The target is a DUF6970 domain-containing protein from Bacteroidota.

Target sequence: MLLLILQSQSCNKERPVRVPGCIQDKIEAIQQFPKYNPPATVRRYLYRNNYVYLFSSDCCDQFNYVYDKNCAIICAPSGGISGKGDGRCSNFFTVATEETLIWQDTR

Starting nanobody, numbered sequentially rather than by an antibody scheme: QVQLVESGGGVVQPGRSLRLSCAASGFTFIILQMGWYRQAPGKQRELVASISSVDGRINYADSVKGRFTISRDNSKNTMYLQMNSLKPEDTAVYYCATLVYGGGGISAYWGQGTQVTVSS

In silico complex, binder last:
């Protein structure tokens, strides 16, 4: 008996954004420890034709690092003592597009 | 890479004390948080105590407050868990864990665990 599988449009909840496994591993690492103050976030951007992932830091003048899909550090566009990051991508927020909240720690 | 070496587990009678140690060593890393976790047979792993290297925040599970004390020695990258007034329900494998910034960015590392058994 052949079942014809129709691709129907579902009115289900929005699809979650897929993240690279290593980005998910970093989120899970953060979740295994007490929550950040302020709460942690991960935002995805389109930057130089690639999706990249900005992780907020816990307190205290720490850098907010951007990772590529293979979890290599690209730069810190914000954070640090000056709040202006590590100087490797000072134009990040000017040129990056498609900002998408991937995850926020709601605990 | 970060390596975590736990020590100090064992078998003790109820009401006695144990002191666990966790030494973190390795290649170019900055410790953000350290913690002790435990897993009893058939149960989920749970946080016992944690300490932030960034602002010194300490957290304890309700079941151990007043009995367990977490501390650290930054000069040796070593964390301790003083476990007083031990109860049979404290029986578990205790794991050291750390959240670090290292060569691969933010990551968590886990020790192999040390058995703590509290029984008469």
């Amino acid at each position: 008996m052949l079942l014809l599988i129709l691709q129907s449009q579902s009115c289900n909840k929005e699809r979650p954004v897929r993240v690279p496994g290593c980005i998910q591993d970093k989120i899970e690492a953060i979740q295994q420890f007490p929550k950040y103050n302020p709460p942690a976030t991960v935002r995805r951007y389109l930057y130089r034709n690639n999706y990249v992932y900005l992780f907020s830091s816990d307190c205290c003048d720490q850098f907010n690092y951007v990772y590529d899909k293979n979890c290599a550090i690209i730069c810190a566009p914000s954070g640090g003592i000056s709040g202006k990051g590590d100087g490797r991508c000072s134009n990040f927020f000017t040129v990056a597009t498609e900002e998408t909240l991937i995850w926020q720690d709601t605990r | 890479q970060v390596q975590l070496v736990e020590s100090g587990g064992g078998v003790v009678q109820p009401g006695r004390s144990l002191r666990l140690s966790c030494a973190a060593s390795g290649f170019t890393f900055i410790i953000l948080q350290m913690g002790w976790y435990r897993q009893a047979p058939g149960k989920q792993r749970e946080l016992v105590a944690s300490i932030s290297s960034v602002d010194g925040r300490i957290n304890y599970a309700d079941s151990v407050k007043g009995r367990f004390t977490i501390s650290r020695d930054n000069s040796k990258n070593t964390m301790y868990l003083q476990m007083n007034s031990l109860k049979p329900e404290d029986t578990a494998v205790y794991y050291c864990a750390t959240l670090v910034y290292g060569g691969g960015g933010i990551s968590a590392y886990w020790g192999q665990g040390t058995q703590v058994t509290v029984s008469s």

All structures and binding outcomes here are computed predictions, not laboratory measurements.

Problem: The binder's V54, in CDR2, rests against target C59, C60 and Q62. Would V54G tighten or loosen the predicted grip?

Solution: Tighten it, and V54G is kept. Glycine only brushes those residues, but binder S52 gains a hydrogen bond to target D58. Removing the branched side chain may let the loop settle closer.

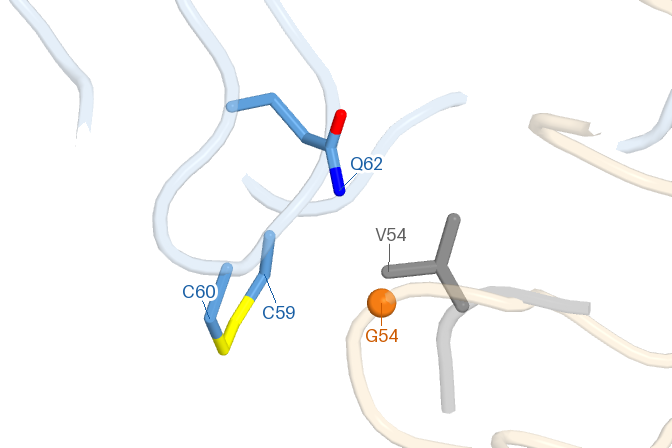
V54G beside target C59, C60 and Q62, with the old side chain gray, the new orange and target residues blue. Each close-up shows one of several predicted models, with close polar atoms joined by dashes; the text counts only contacts that most of the models share.

Problem: In CDR3, Y101 contacts target Y65 and hydrogen-bonds to the target's F63 backbone. Binder I106 contacts target I30, and its backbone hydrogen-bonds to target K26 and Y67. Is the Y101P/I106Q variant predicted to bind worse than the best design so far?

Solution: Yes, far worse, and it cannot be placed reliably. Proline restricts the backbone and glutamine makes a hydrophobic contact polar, so either could be responsible.

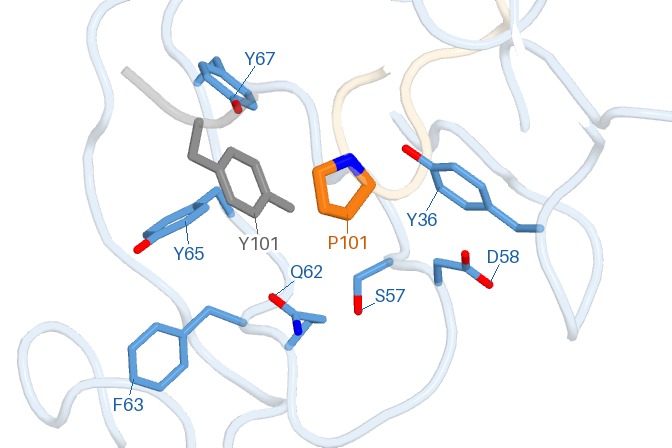
Y101P, overlaid on the earlier pose, near target F63 and Y65.

Problem: Were the binder to carry G54I, beside target C59, and I106A, against target I30, how would it fare?

Solution: Likely far worse, with no dependable binding arrangement. Renewed bulk in CDR2 and a lost hydrophobic contact in CDR3 are both plausible causes.

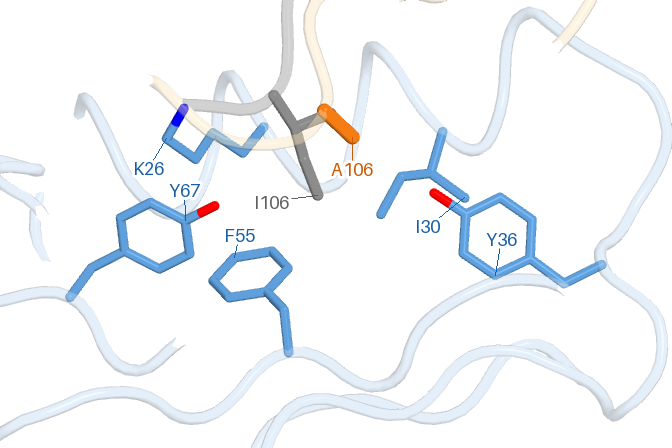
I106A among target K26, I30, F55 and Y67.

Problem: CDR2's D55 leans on target C59. If we introduce D55G, should we expect improvement?

Solution: No, expect a large decline. Glycine makes no lasting contact, and the hydrogen bonds from binder S52 and Y101 disappear. Aspartate may hold the loop in a shape that supports these other contacts.

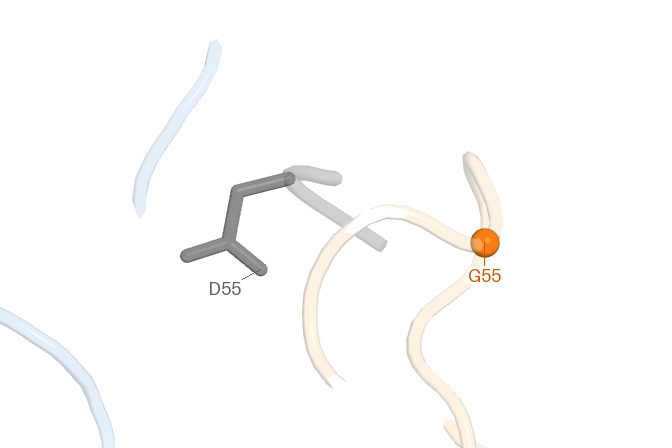
D55G, with the earlier binder overlaid on the new pose.

Problem: CDR2's R57 forms a salt bridge with target D58, and the backbone of CDR3's G104 hydrogen-bonds to target K26. Would R57S with G104D tighten or loosen the modelled grip?

Solution: Loosen it greatly, leaving the binder's placement uncertain. Serine cannot replace arginine's positive charge, a plausible cause, though this variant cannot separate the two mutations.

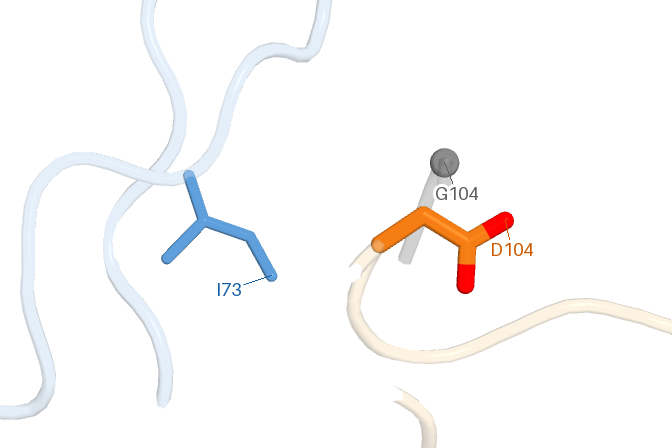
G104D near target I73.

Problem: Binder Y101 meets target Y65 and the F63 backbone. Is the Y101W variant predicted to bind worse than the best design so far?

Solution: Yes, far worse. Tryptophan touches target Y65 and I73, and binder L99 reaches target I30, but the bond to F63 is gone. The larger ring may fit poorly despite the added contacts.

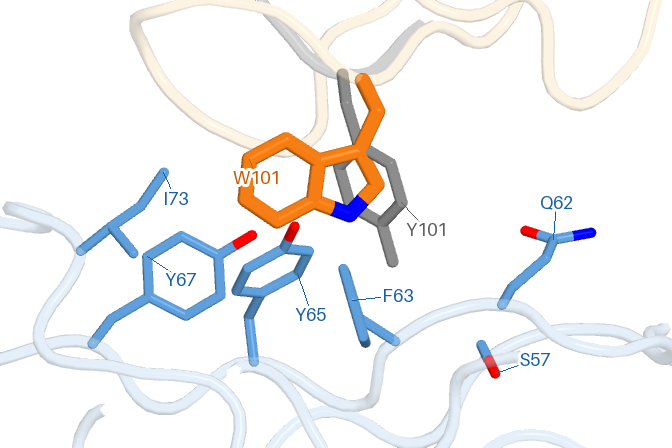
Y101W near target F63, Y65 and I73.

Problem: CDR3's L99 nestles among target A29, F33 and Y36. Were the binder to carry L99F, how would it fare?

Solution: Likely far worse, and no convincing complex emerges. Phenylalanine is also hydrophobic, but its rigid ring is probably too large for this space.

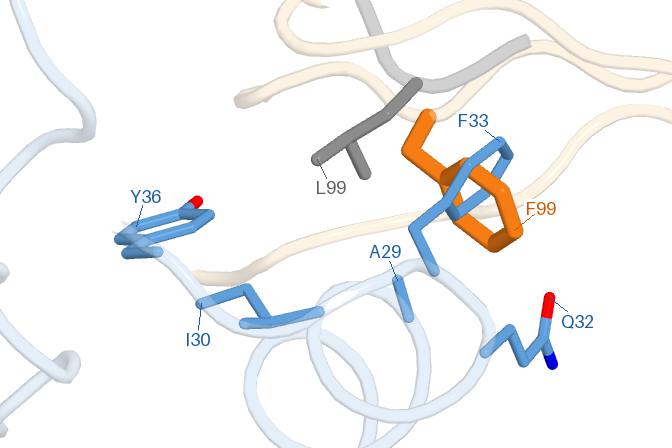
L99F, overlaid on the earlier pose, among target A29, F33 and Y36.

Problem: CDR3's G105 grazes target K26, Y67 and I73. If we introduce G105L, should we expect improvement?

Solution: No, expect a decline. Leucine only skims Y67. Binder L99 gains contact with target I30, and binder G104 trades its backbone bond to K26 for one to Y67, but binder I106 loses both backbone bonds. A side chain here seems to reshape the loop.

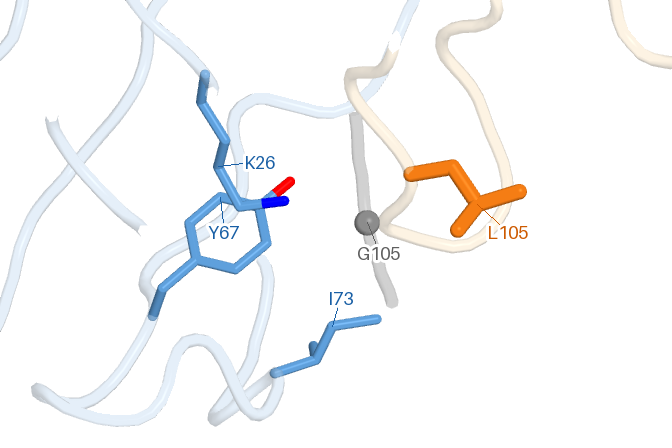
G105L beside target K26, Y67 and I73.

Problem: Binder G54 lies near target C59 and C60, and binder I106 against target I30. Would G54M with I106M tighten or loosen the predicted grip?

Solution: Loosen it sharply, with no trustworthy placement. Methionine might crowd position 54, or lack the branched shape that suits position 106.

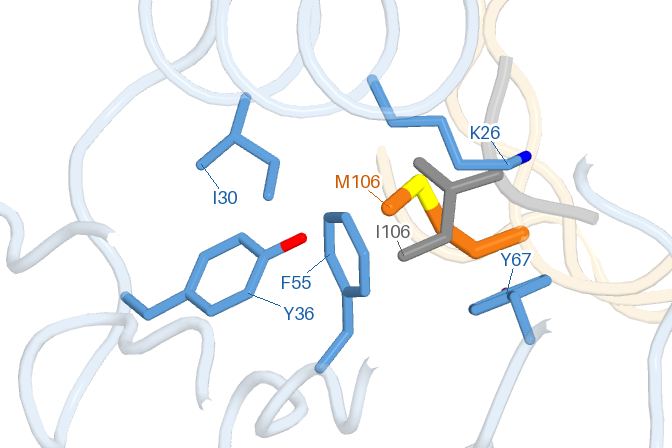
I106M among target K26, I30, F55 and Y67.

Problem: Binder D55 touches target C59, while binder G105 sits near target K26. Is the D55T/G105K variant predicted to bind worse than the best design so far?

Solution: Yes, far worse, and its docking is unresolved. Losing aspartate may unsettle CDR2, while lysine could distort CDR3 or repel K26.

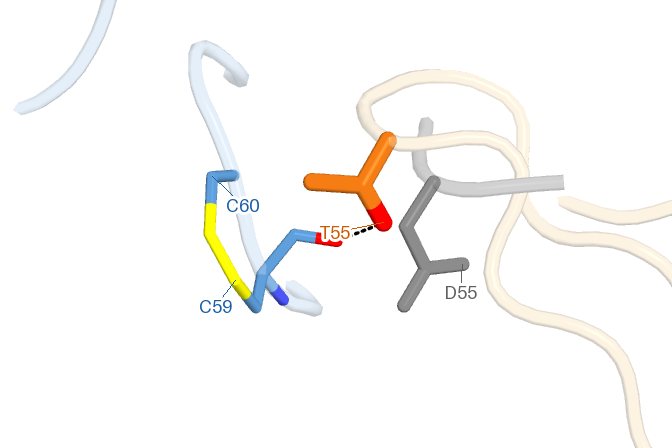
D55T beside target C59 and C60.

Problem: Binder L99 and I106 together cover target A29, I30, F33 and Y36. Were the binder to carry L99V and I106V, how would it fare?

Solution: Likely far worse, without a reliable pose. Each side chain loses a carbon and may fall short of this hydrophobic surface.

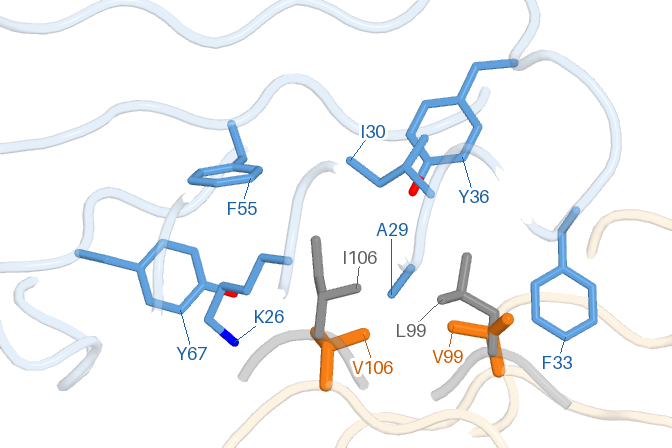
L99V and I106V facing target A29, I30, F33 and Y36.

Problem: Binder I106 meets target I30 through its side chain, and K26 and Y67 through its backbone. Should we expect I106A alone to improve the binder?

Solution: No, expect a large decline. Alanine only grazes K26 and Y67. Binder L32 and Y101 pick up target Q62 and S57 respectively, but binder S52 and Y101 lose their hydrogen bonds. Isoleucine's side chain apparently anchors the loop so that its backbone can bond.

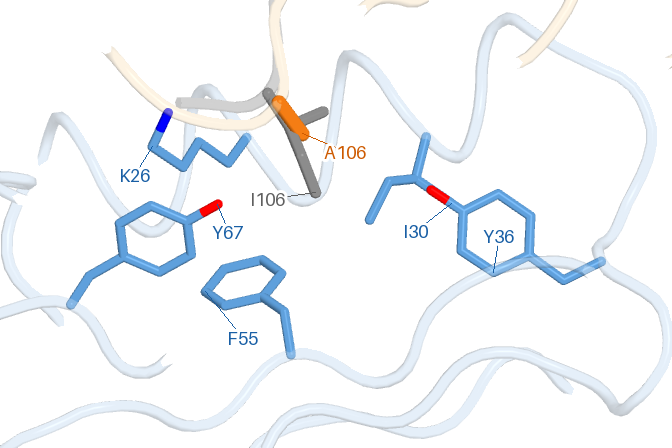
I106A near target K26, I30 and Y67.

Problem: In CDR2, D55 touches target C59, and N59 lightly meets target P34. Would D55V with N59W tighten or loosen the modelled grip?

Solution: Loosen it greatly. Tryptophan lies against P34 and binder L99 reaches target I30, but valine holds no contact. The same two hydrogen bonds vanish as with D55G, suggesting that losing aspartate is again costly.

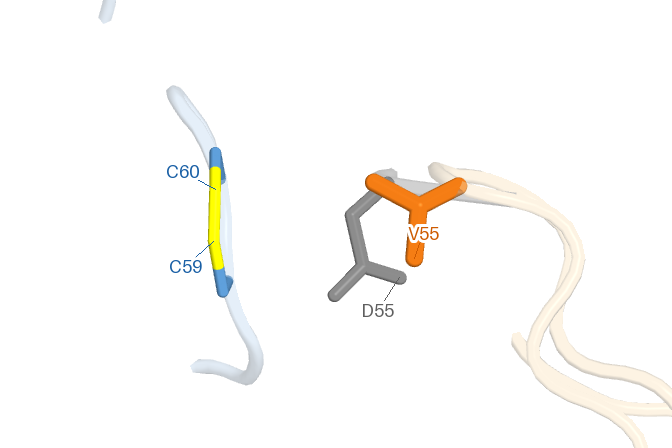
D55V beside target C59 and C60.

Problem: G54V restores valine near target C59, and L99F changes the leucine facing target F33. Is this variant predicted to bind worse than the best design so far?

Solution: Yes, far worse, with no clear binding mode. Each substitution is already disfavored separately, probably through crowding.

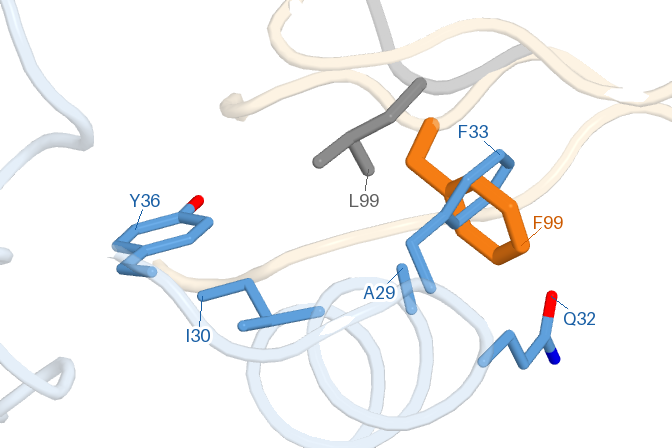
L99F, overlaid on the earlier pose, near target A29, I30 and F33.

Problem: CDR1's L32 makes only glancing contact with target Q62. Were the binder to carry L32Y, how would it fare?

Solution: Likely far worse, and its position on the target becomes doubtful. So faint a contact does not explain this; perhaps tyrosine crowds the neighboring loops.

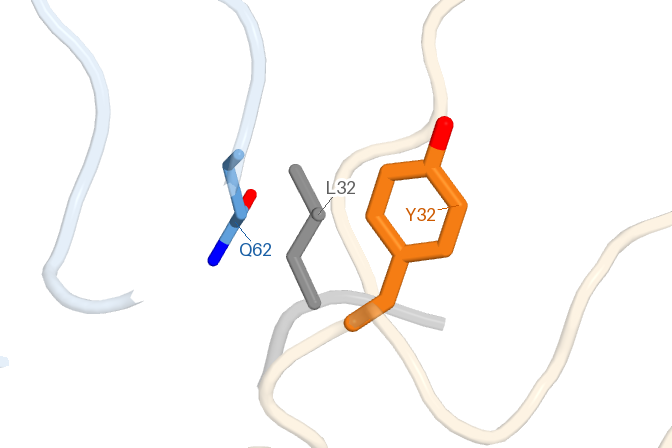
L32Y near target Q62.

Problem: Binder Y101 engages target F63 and Y65, and binder G104 bonds through its backbone to target K26. If we introduce Y101N and G104D, should we expect improvement?

Solution: Yes, improvement is expected, and both are kept. Asparagine retains the Y65 contact without the F63 bond, and aspartate retains the backbone bond. A negative charge near K26 may help, though neither mutation can be credited alone. In hindsight, R57S looks the likelier culprit in the R57S/G104D variant.

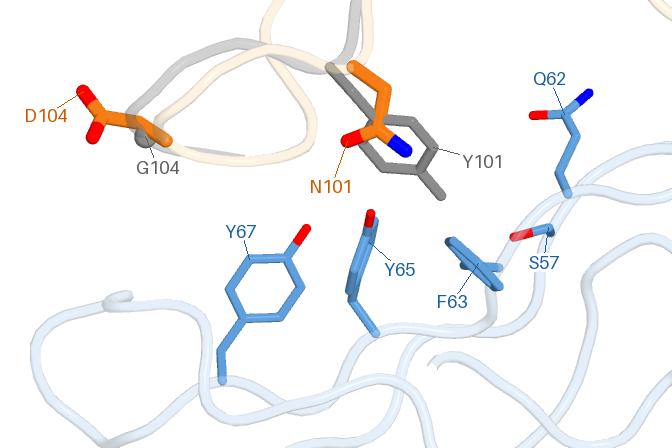
Y101N and G104D with target F63, Y65 and Y67.

Problem: CDR2's S50 rests on target P34, and binder G105 skims target K26, Y67 and I73. Would S50A with G105V tighten or loosen the predicted grip?

Solution: Loosen it greatly. Alanine still meets P34, while valine only grazes K26. Binder L32, G103 and D104 gain contacts with target Q62, Y67 and I73 respectively, but binder N101 leaves target Y65 and binder I106 loses both backbone bonds. The resemblance to G105L suggests that this loop needs its glycine.

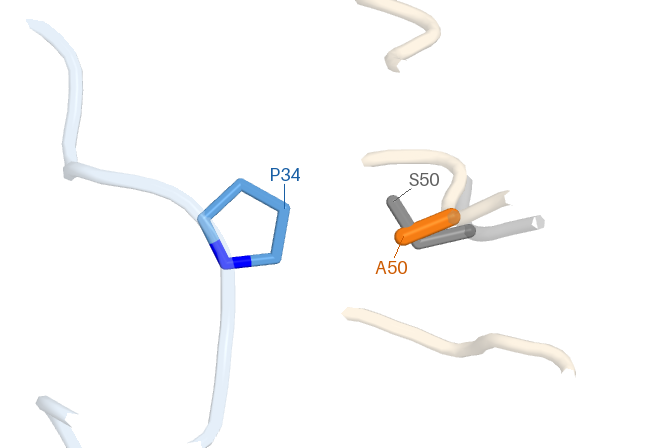
S50A beside target P34.

Problem: Binder L32 lightly touches target Q62, as CDR3's T98 does target F33. Is the L32I/T98M variant predicted to bind worse than the best design so far?

Solution: No, it is predicted to bind better, and both mutations are kept. Isoleucine settles against target Y36, while methionine still only brushes F33. The new hydrophobic contact may explain the gain, but neither mutation is tested alone.

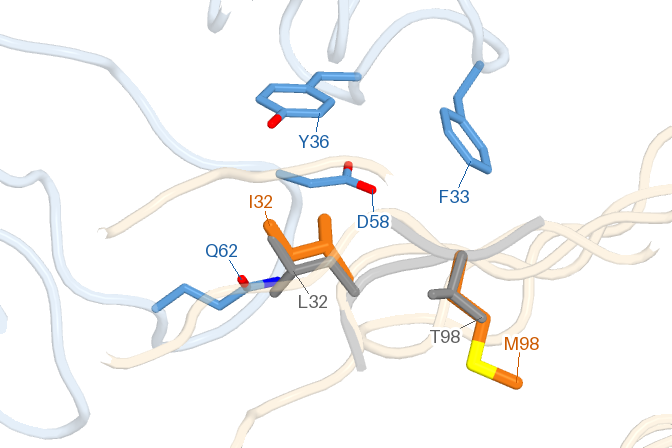
L32I and T98M near target F33, Y36 and Q62.

Problem: CDR1's G35 has no persistent target contact, and binder N59 now rests on target P34. If we introduce G35A and N59V, should we expect improvement?

Solution: No, expect no meaningful change, and neither is kept. Alanine reaches target F33 while valine eases away from P34, so gain and loss may cancel.

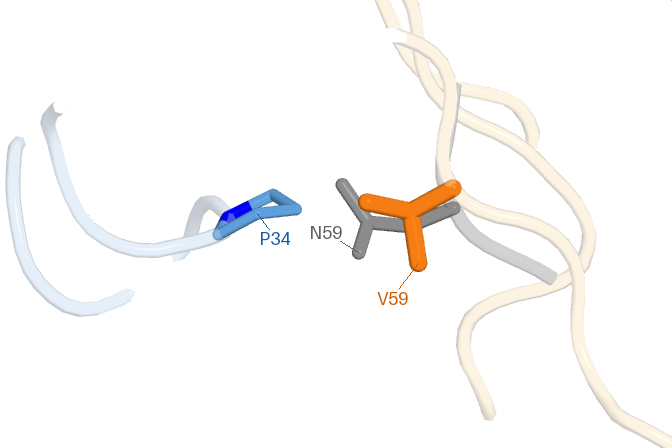
N59V beside target P34.

The best design overall carries L32I, V54G, T98M, Y101N and G104D. It is predicted to bind far better than the starting nanobody, with a confidently modelled interface.

Final sequence: QVQLVESGGGVVQPGRSLRLSCAASGFTFIIIQMGWYRQAPGKQRELVASISSGDGRINYADSVKGRFTISRDNSKNTMYLQMNSLKPEDTAVYYCAMLVNGGDGISAYWGQGTQVTVSS

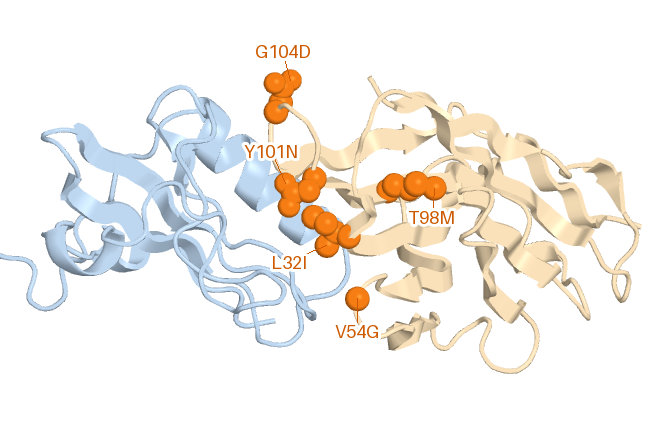
The final complex, with the target pale blue, the binder pale orange and side chains that differ from the start as orange spheres.

The predictions favor closely fitted aliphatic side chains over the target's hydrophobic patch: binder L99 against target A29, I30, F33 and Y36, binder I106 against target I30 and F55, and binder I32 against target Y36. Glycine at binder position 105 appears to preserve the backbone bonds to target K26 and Y67. Binder N101 and D104 are favored as a pair, as are I32 and M98.

In CDR2, they favor glycine at 54, aspartate at 55 against target C59, and a positive R57 opposite target D58. Binder Q33, Y37, L47 and W110, never varied, complete the modelled interface around target Q32 to P34.

They disfavor aromatic rings at binder positions 32 and 99, tryptophan at 101, shortening I106, replacing D55 and adding bulk at 105. Extra contacts alone do not ensure better predicted binding, especially when they displace the backbone bonds of CDR3.